The site on the Pathogenicity locus protein from Methanosarcinaceae poses a mixed chemical problem. Two adjacent tryptophans, a tyrosine, a cysteine and a valine offer nonpolar surface, but lysines, arginines and aspartates lie close by. A binder has to cover the oily groups while accommodating charges of both signs.

Target sequence: MSGSKKEETLKELMQMPGFGKKSAEQLWDLGIRSISELKERDPELMYLELIDLRGRHIDRCVLYGFREAVYYASHKNPEPDLLKWWNWSDKNMEKKKNEKK

Starting design, an 85-residue helical minibinder: SEYEEFKDFIEELKEEQGLTSEEAFVSILANQDFNKEEQEVMIELLQDELGLSKKQAKEVIKFVVENEDKDTKEDLKKMFKKFLN

Here is the predicted structure of the unmutated complex.
């Protein structure tokens, strides 16, 4: 019953490029229940919240996936290169700021 | 290419977070999901950047794919320690 609801949610979240079981579970743990809910979330705060929930260090590349997910949810026509989670690294975030004034 | 993008990303993790190559690969493999193309790229990078054989690199990726719902970080560290020594 609750597993069926969770499975439906995970299936939706896994529609996002690069999102498989691990990534979708992370979003579920943060209380995310649909892609559209990500539009209102701050990926930096999501990362900190996940650390608090898990009670341990979480590798920073998890944050990069959250950045991609919020971007995906916020754009009707997302750019293909921005659907690659590694392009949301800290260095790439600086490049985006400098290119998009 | 995805190979060059992943390679650059690995170097960024090493530089920005003070990680060894091994630690950077563990970080990526333990936390991310990979489609078939990305798996092939990672198999090549494991060989080129860590010096694993193709068989060893495939074993690592197979383990990650087969354990996508588990915390594999410590297991990956053990596999790399075994393969690199």
């Amino acid at each position: 019953m609750s597993g069926s609801k969770k499975e439906e949610t995970l299936k939706e979240l896994m529609q996002m490029p690069g999102f498989g079981k691990k990534s979708a579970e992370q979003l579920w743990d943060l209380g995310i229940r649909s892609i559209s809910e990500l539009k209102e979330r701050d990926p930096e705060l999501m990362y900190l919240e996940l650390i608090d929930l898990r009670g341990r260090h979480i590798d920073r590349c998890v944050l990069y996936g959250f950045r991609e997910a919020v971007y995906y949810a916020s754009h009707k026509n997302p750019e293909p290169d921005l659907l690659k989670w590694w392009n949301w690294s800290d260095k790439n975030m600086e490049k985006k700021k400098n290119e998009k004034k | 290419s995805e190979y060059e993008e992943f390679k650059d990303f690995i170097e960024e993790l090493k530089e920005e977070q003070g990680l060894t190559s091994e630690e950077a690969f563990v970080s990526i493999l333990a936390n991310q999901d990979f489609n078939k193309e990305e798996q092939e790229v990672m198999i090549e990078l494991l060989q080129d950047e860590l010096g694993l054989s193709k068989k060893q690199a495939k074993e690592v990726i197979k383990f990650v794919v087969e354990n996508e719902d588990k915390d594999t970080k410590e297991d990956l560290k053990k596999m790399f320690k075994k393969f690199l020594n």

At the outset, the binder's helix 1 lies against target Trp85 and Trp86, while helix 2 and the following loop meet the regions around target Cys61 and Gly20. Each variant is compared with the baseline, the best design so far. All structures and binding effects here come from computation, not from measurement.

## Variant 1: E12M and Q17W

Upon E12M and Q17W, the complex is predicted to form less readily, and neither is kept. In binder helix 1, Glu12 hydrogen-bonds to target Ser89 and the backbone of Asp90 and Lys91, whereas methionine only grazes that stretch. Binder Trp17 rests on target Arg60, as the glutamine does. Either the lost bonds or the added bulk could be responsible.

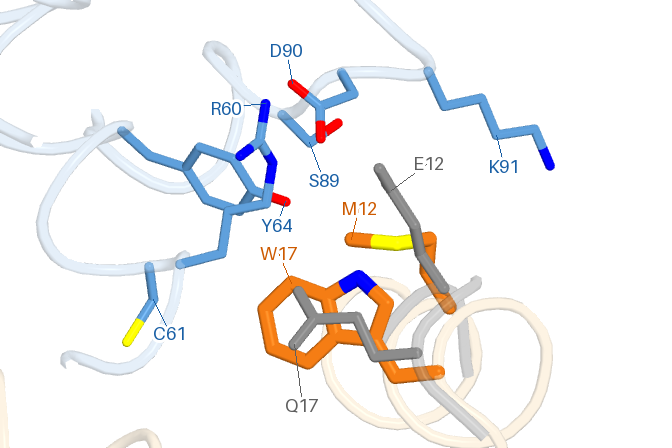
E12M and Q17W near target Arg60, Ser89, Asp90 and Lys91, with old side chains gray, new ones orange and target residues blue. Here and below, any dashes link polar atoms that lie close in one sampled model; the text counts only contacts that most of the models share.

## Variant 2: E2I and D75E

All told, the E2I and D75E variant is predicted to bind more strongly, and it becomes the baseline. Binder Glu2 in helix 1 only brushes target Trp86, and isoleucine makes no lasting contact. Neither does the old or new acid at position 75 in helix 5. The contacts do not explain the gain.

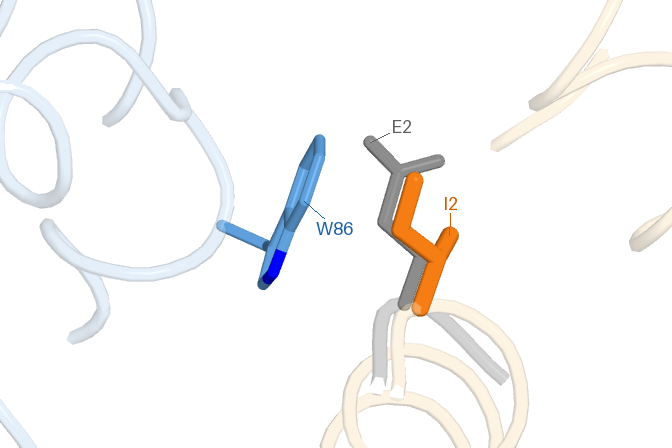
E2I beside target Trp86.

## Variant 3: Q17T and E68S

Once Q17T and E68S are made, the modelled interaction is undermined, so the baseline stands. Binder Thr17 loses the glutamine's contact with target Arg60. In a binder loop, Glu68 lies against target Lys21, while serine merely skims Lys21 and Lys22. Both new side chains are shorter, which suggests that reach matters in at least one place.

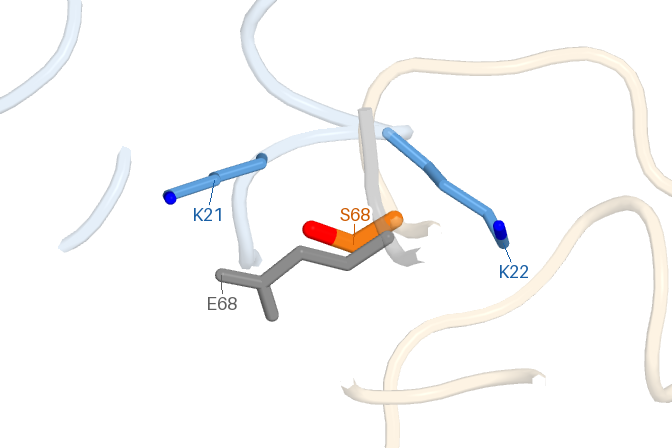
E68S beside target Lys21 and Lys22.

## Variant 4: Q32L and K73L

Upon Q32L and K73L, the complex is expected to form far less readily, and both are dropped. At binder loop position 32, leucine touches target Cys61 and Trp85 but lacks glutamine's hydrogen bond to the Cys61 backbone. In helix 5, binder Lys73 gives up its salt bridge to target Asp59, and binder Asn31 also loses its hydrogen bond to that residue. Depriving the carboxylate of these partners may be costly, though the replacements are not separated.

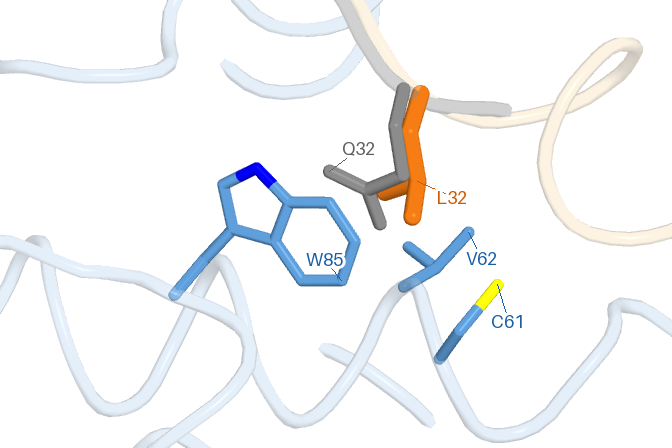
Q32L among target Cys61, Val62 and Trp85.

## Variant 5: E12F and D33E

Overall, the E12F and D33E variant has much weaker predicted binding and is set aside. Binder Phe12 lies against target Ser89 and Lys91 without glutamate's hydrogen bonds. In the loop after helix 2, binder Glu33 keeps aspartate's bonds to target Lys22 and Ser23 but loses the one to the Gly20 backbone. Contacts with target Arg60 and Lys21 also lapse, and new backbone bonds to Lys22 apparently fail to compensate.

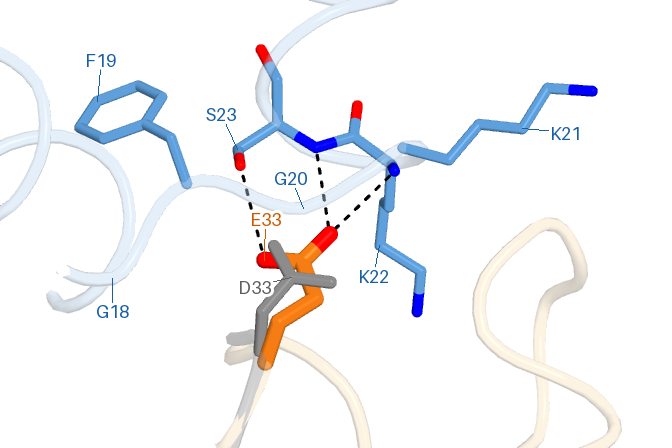
D33E beside the target stretch from Gly18 to Ser23.

## Variant 6: N31Q and D71Q

With N31Q and D71Q in place, the computed interaction weakens, and the baseline stays. In helix 2, binder Gln31 still touches target Asp59 and Val62, but loses asparagine's hydrogen bond to Asp59 and its contact with Cys61. Neutralizing binder loop residue Asp71 removes a salt bridge to target Arg56. Either polar loss could account for the decline.

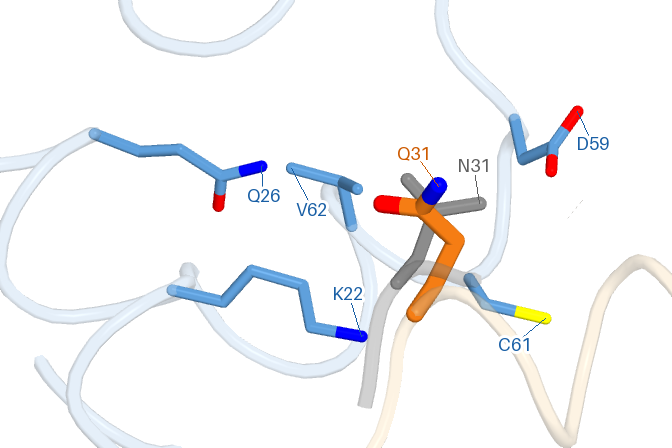
N31Q near target Asp59, Cys61 and Val62.

## Variant 7: E68D

Upon E68D, the complex is predicted to form about as readily, and the baseline keeps Glu68. Both acids rest against target Lys21. With charge and contact retained, one methylene fewer seems to matter little in this loop.

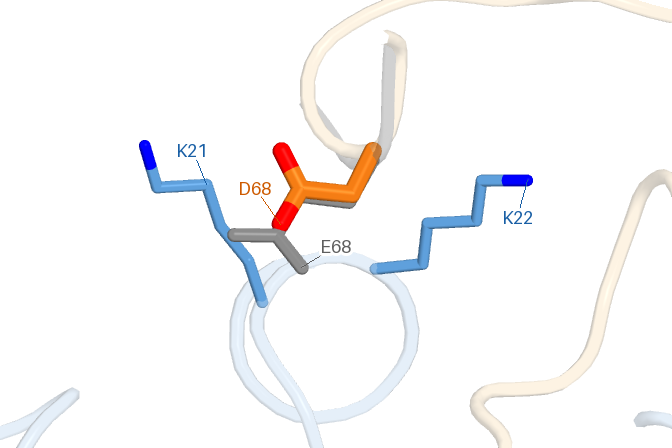
E68D beside target Lys21 and Lys22.

## Variant 8: E5G and I28L

All told, the E5G and I28L variant is expected to bind far more weakly and is discarded. Binder Glu5 in helix 1 forms a salt bridge with target Lys84, and both touches and hydrogen-bonds to Trp86. Glycine retains almost none of this and may also loosen the helix. In helix 2, binder Leu28 preserves isoleucine's contact with target Trp85, so position 5 is the likelier cause, though it is not isolated.

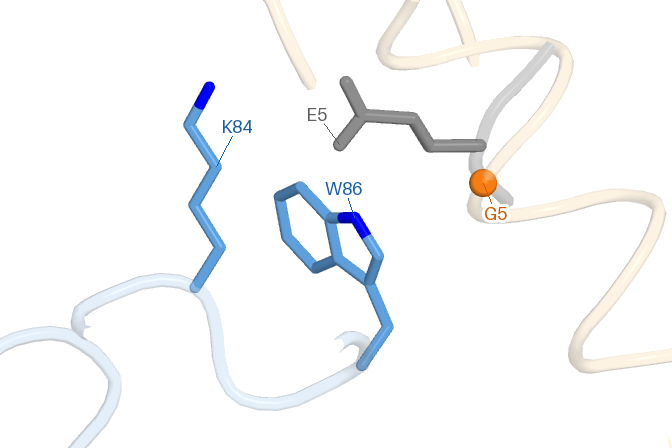
E5G beside target Lys84 and Trp86.

## Variant 9: E12M and E68L

Once E12M and E68L are made, the predicted interaction stays near that of the baseline, and neither is carried forward. Binder Met12 lies along target Ser89 and Lys91 without hydrogen bonds, while binder Leu68 reaches target Lys22 as well as Lys21. Binder Glu16 picks up a bond to the target Lys91 backbone. The bonds from position 12 may therefore be dispensable, or offset by the new contacts.

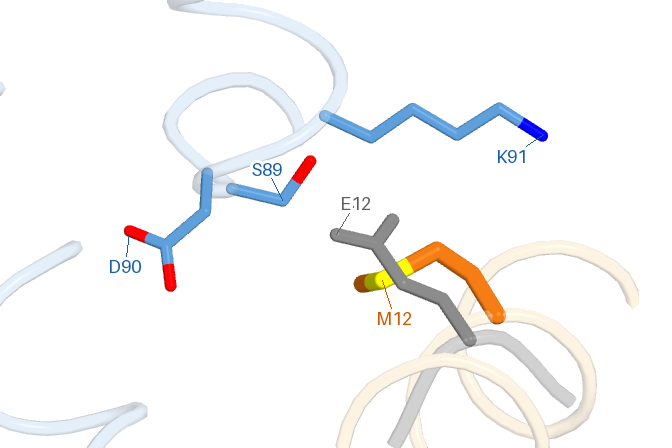
E12M beside target Ser89, Asp90 and Lys91.

## Variant 10: F6R

Upon F6R, the modelled complex forms far less readily, and the replacement is dropped. Binder Arg6 in helix 1 still meets target Trp86, as phenylalanine does. Other contacts shift, with binder Glu12 losing its bond to the target Lys91 backbone and binder Gln17 leaving target Arg60. This lone replacement suggests that the position tolerates a charge poorly, perhaps because arginine must shed water to sit there.

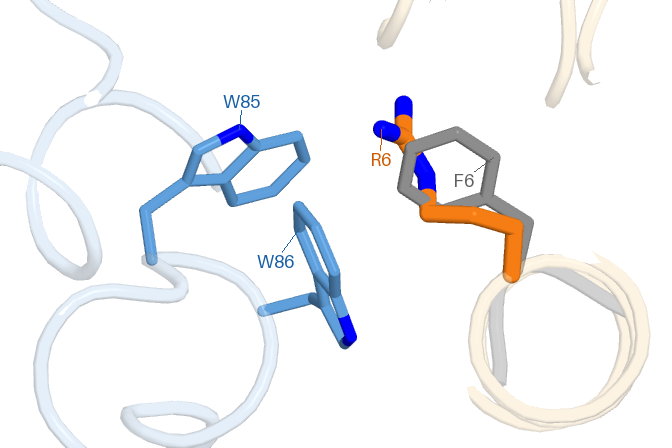
F6R beside target Trp85 and Trp86.

## Variant 11: E5K and F63V

Taken together, E5K and F63V give weaker predicted binding, leaving the baseline unchanged. Binder Lys5 still touches target Trp86, but loses the hydrogen bond to it and the salt bridge to target Lys84. Charge reversal is a plausible cause. Binder position 63 in helix 4 has no persistent target contact with either residue, although shrinking it could affect the fold.

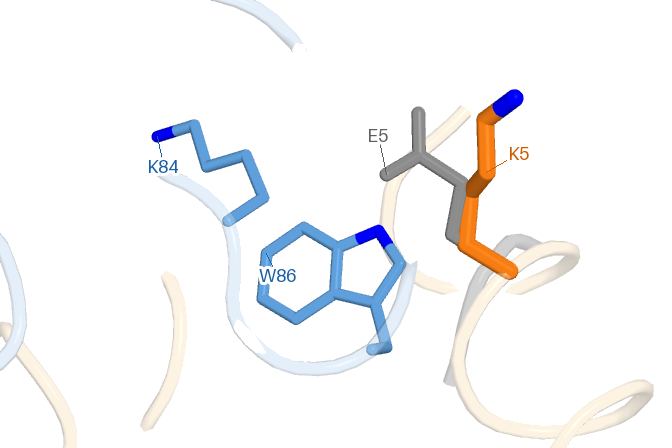
E5K beside target Lys84 and Trp86.

## Variant 12: E5K and N31S

Once E5K and N31S are made, the computed interaction is severely undermined, and both are rejected. Binder Lys5 again forfeits the polar links to target Lys84 and Trp86. Binder Ser31 only skims target Asp59, Cys61 and Val62, without asparagine's hydrogen bond to Asp59. The drop is larger than with E5K and F63V, suggesting that Asn31 makes its own contribution.

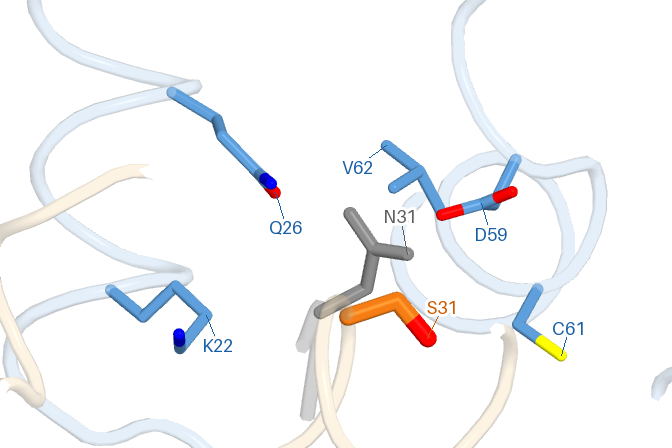
N31S near target Lys22, Asp59, Cys61 and Val62.

## Variant 13: F6L and Q17L

Upon F6L and Q17L, the complex is predicted to form more readily, and both enter the baseline. In helix 1, binder Leu6 keeps the contact with target Trp86, and binder Leu17 the one with target Arg60. Binder Ile2 now reaches Trp86 too. Leucine favors helices and may suit both the indole ring and the arginine's aliphatic stem, but the credit cannot be divided.

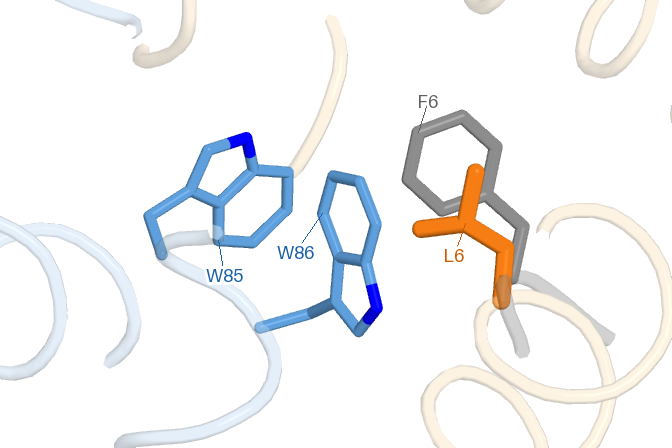
F6L beside target Trp85 and Trp86.

## Variant 14: L6F and E12D

On balance, the L6F and E12D variant is expected to bind more weakly and is not kept. Binder Phe6 touches target Trp86, as leucine does. Binder Asp12 gains a salt bridge with target Lys91 but loses glutamate's hydrogen bonds to Ser89 and the Asp90 and Lys91 backbone. Binder Glu16 also sits near the like-charged target Asp90. The shorter acid, the return to phenylalanine, or both may be responsible.

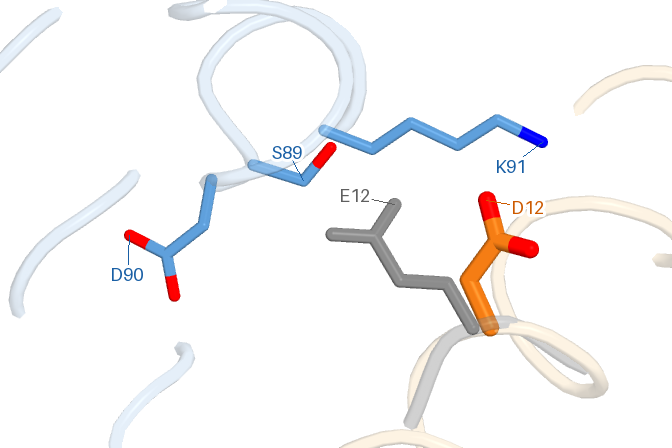
E12D beside target Ser89, Asp90 and Lys91.

## Variant 15: Q32M

Once Q32M is made, the predicted interaction is greatly strengthened, and this becomes the baseline. Binder Met32 trades glutamine's hydrogen bond to the target Cys61 backbone for close packing against that residue, while staying on target Trp85. Binder Phe9 and Leu13 also close in on Cys61. A flexible, nonpolar side chain seems to suit this patch better than an amide. Leucine touches the same pair in variant 4, so the decline there may reflect its branched shape or the accompanying K73L.

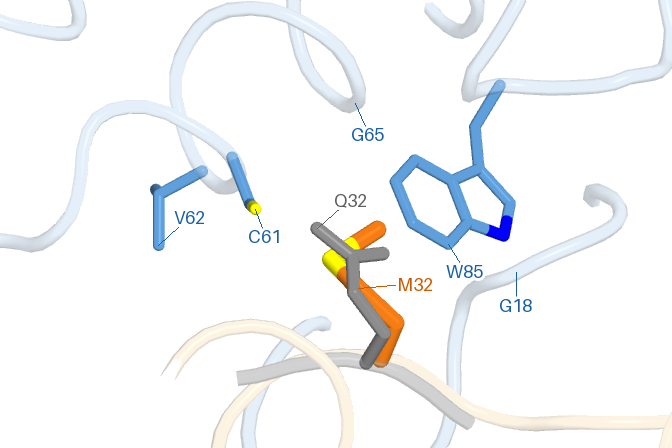
Q32M among target Cys61, Val62, Gly65 and Trp85.

## Variant 16: E68Q and D69P

Upon E68Q and D69P, the modelled complex forms less readily, and the baseline holds. In this baseline, binder Glu68 forms a salt bridge with target Lys21, which glutamine hardly reaches. Binder Pro69 meets target Lys22, whereas the aspartate meets Lys21, and binder Lys70 and Thr72 lose their hydrogen bonds to Lys22. Removing two acids beside the lysines, or constraining the loop with proline, could explain the loss.

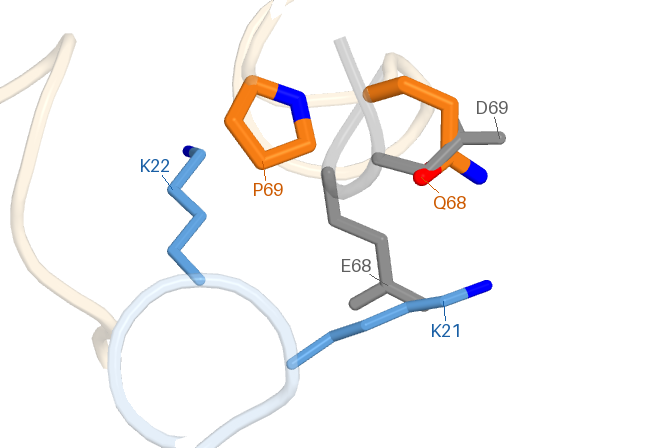
E68Q and D69P beside target Lys21 and Lys22, with the old binder superimposed on the new pose.

## The resulting design

The best design overall is variant 15, which carries E2I, F6L, Q17L, Q32M and D75E. It is predicted to bind far better than the start, and its interface is modelled with confidence.

Final sequence: SIYEELKDFIEELKEELGLTSEEAFVSILANMDFNKEEQEVMIELLQDELGLSKKQAKEVIKFVVENEDKDTKEELKKMFKKFLN

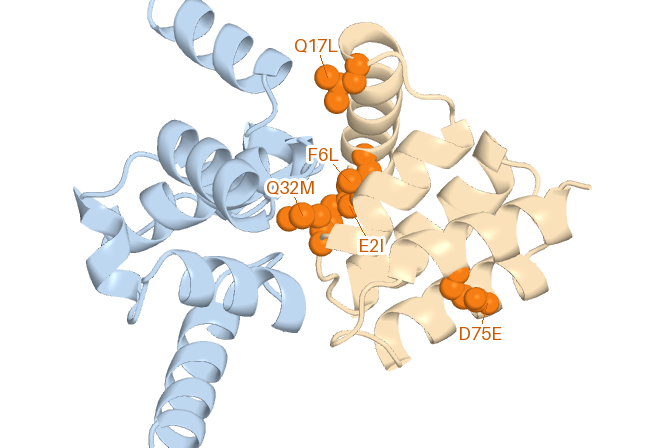
The whole final complex, with the target pale blue, the binder pale orange and side chains that differ from the start as orange spheres.

## What this target asks of a binder

The predictions favor a nonpolar center over target Cys61, Trp85 and Trp86. Methionine at binder position 32 has the clearest support, with binder Phe9, Leu13 and Ile28 sharing that surface. Leucines at binder positions 6 and 17 are favored as a pair, facing target Trp86 and Arg60.

Around this center, the predictions favor matched polar partners: binder Glu5 for target Lys84 and Trp86, binder Asn31 and Lys73 for target Asp59, and binder Asp33 beside target Gly20. These preferences are less certain because they rest on paired replacements. Binder positions 12 and 68 allow some latitude, accepting methionine and leucine together, or aspartate at 68 alone.

The changes to avoid in the binder are arginine at position 6 and, on paired evidence, loss of the native charge at 5 or 73, a longer or shorter side chain at 31, threonine or tryptophan at 17, and phenylalanine at 12 combined with glutamate at 33. The predictions also disfavor neutralizing and stiffening the loop that faces target Lys21 and Lys22.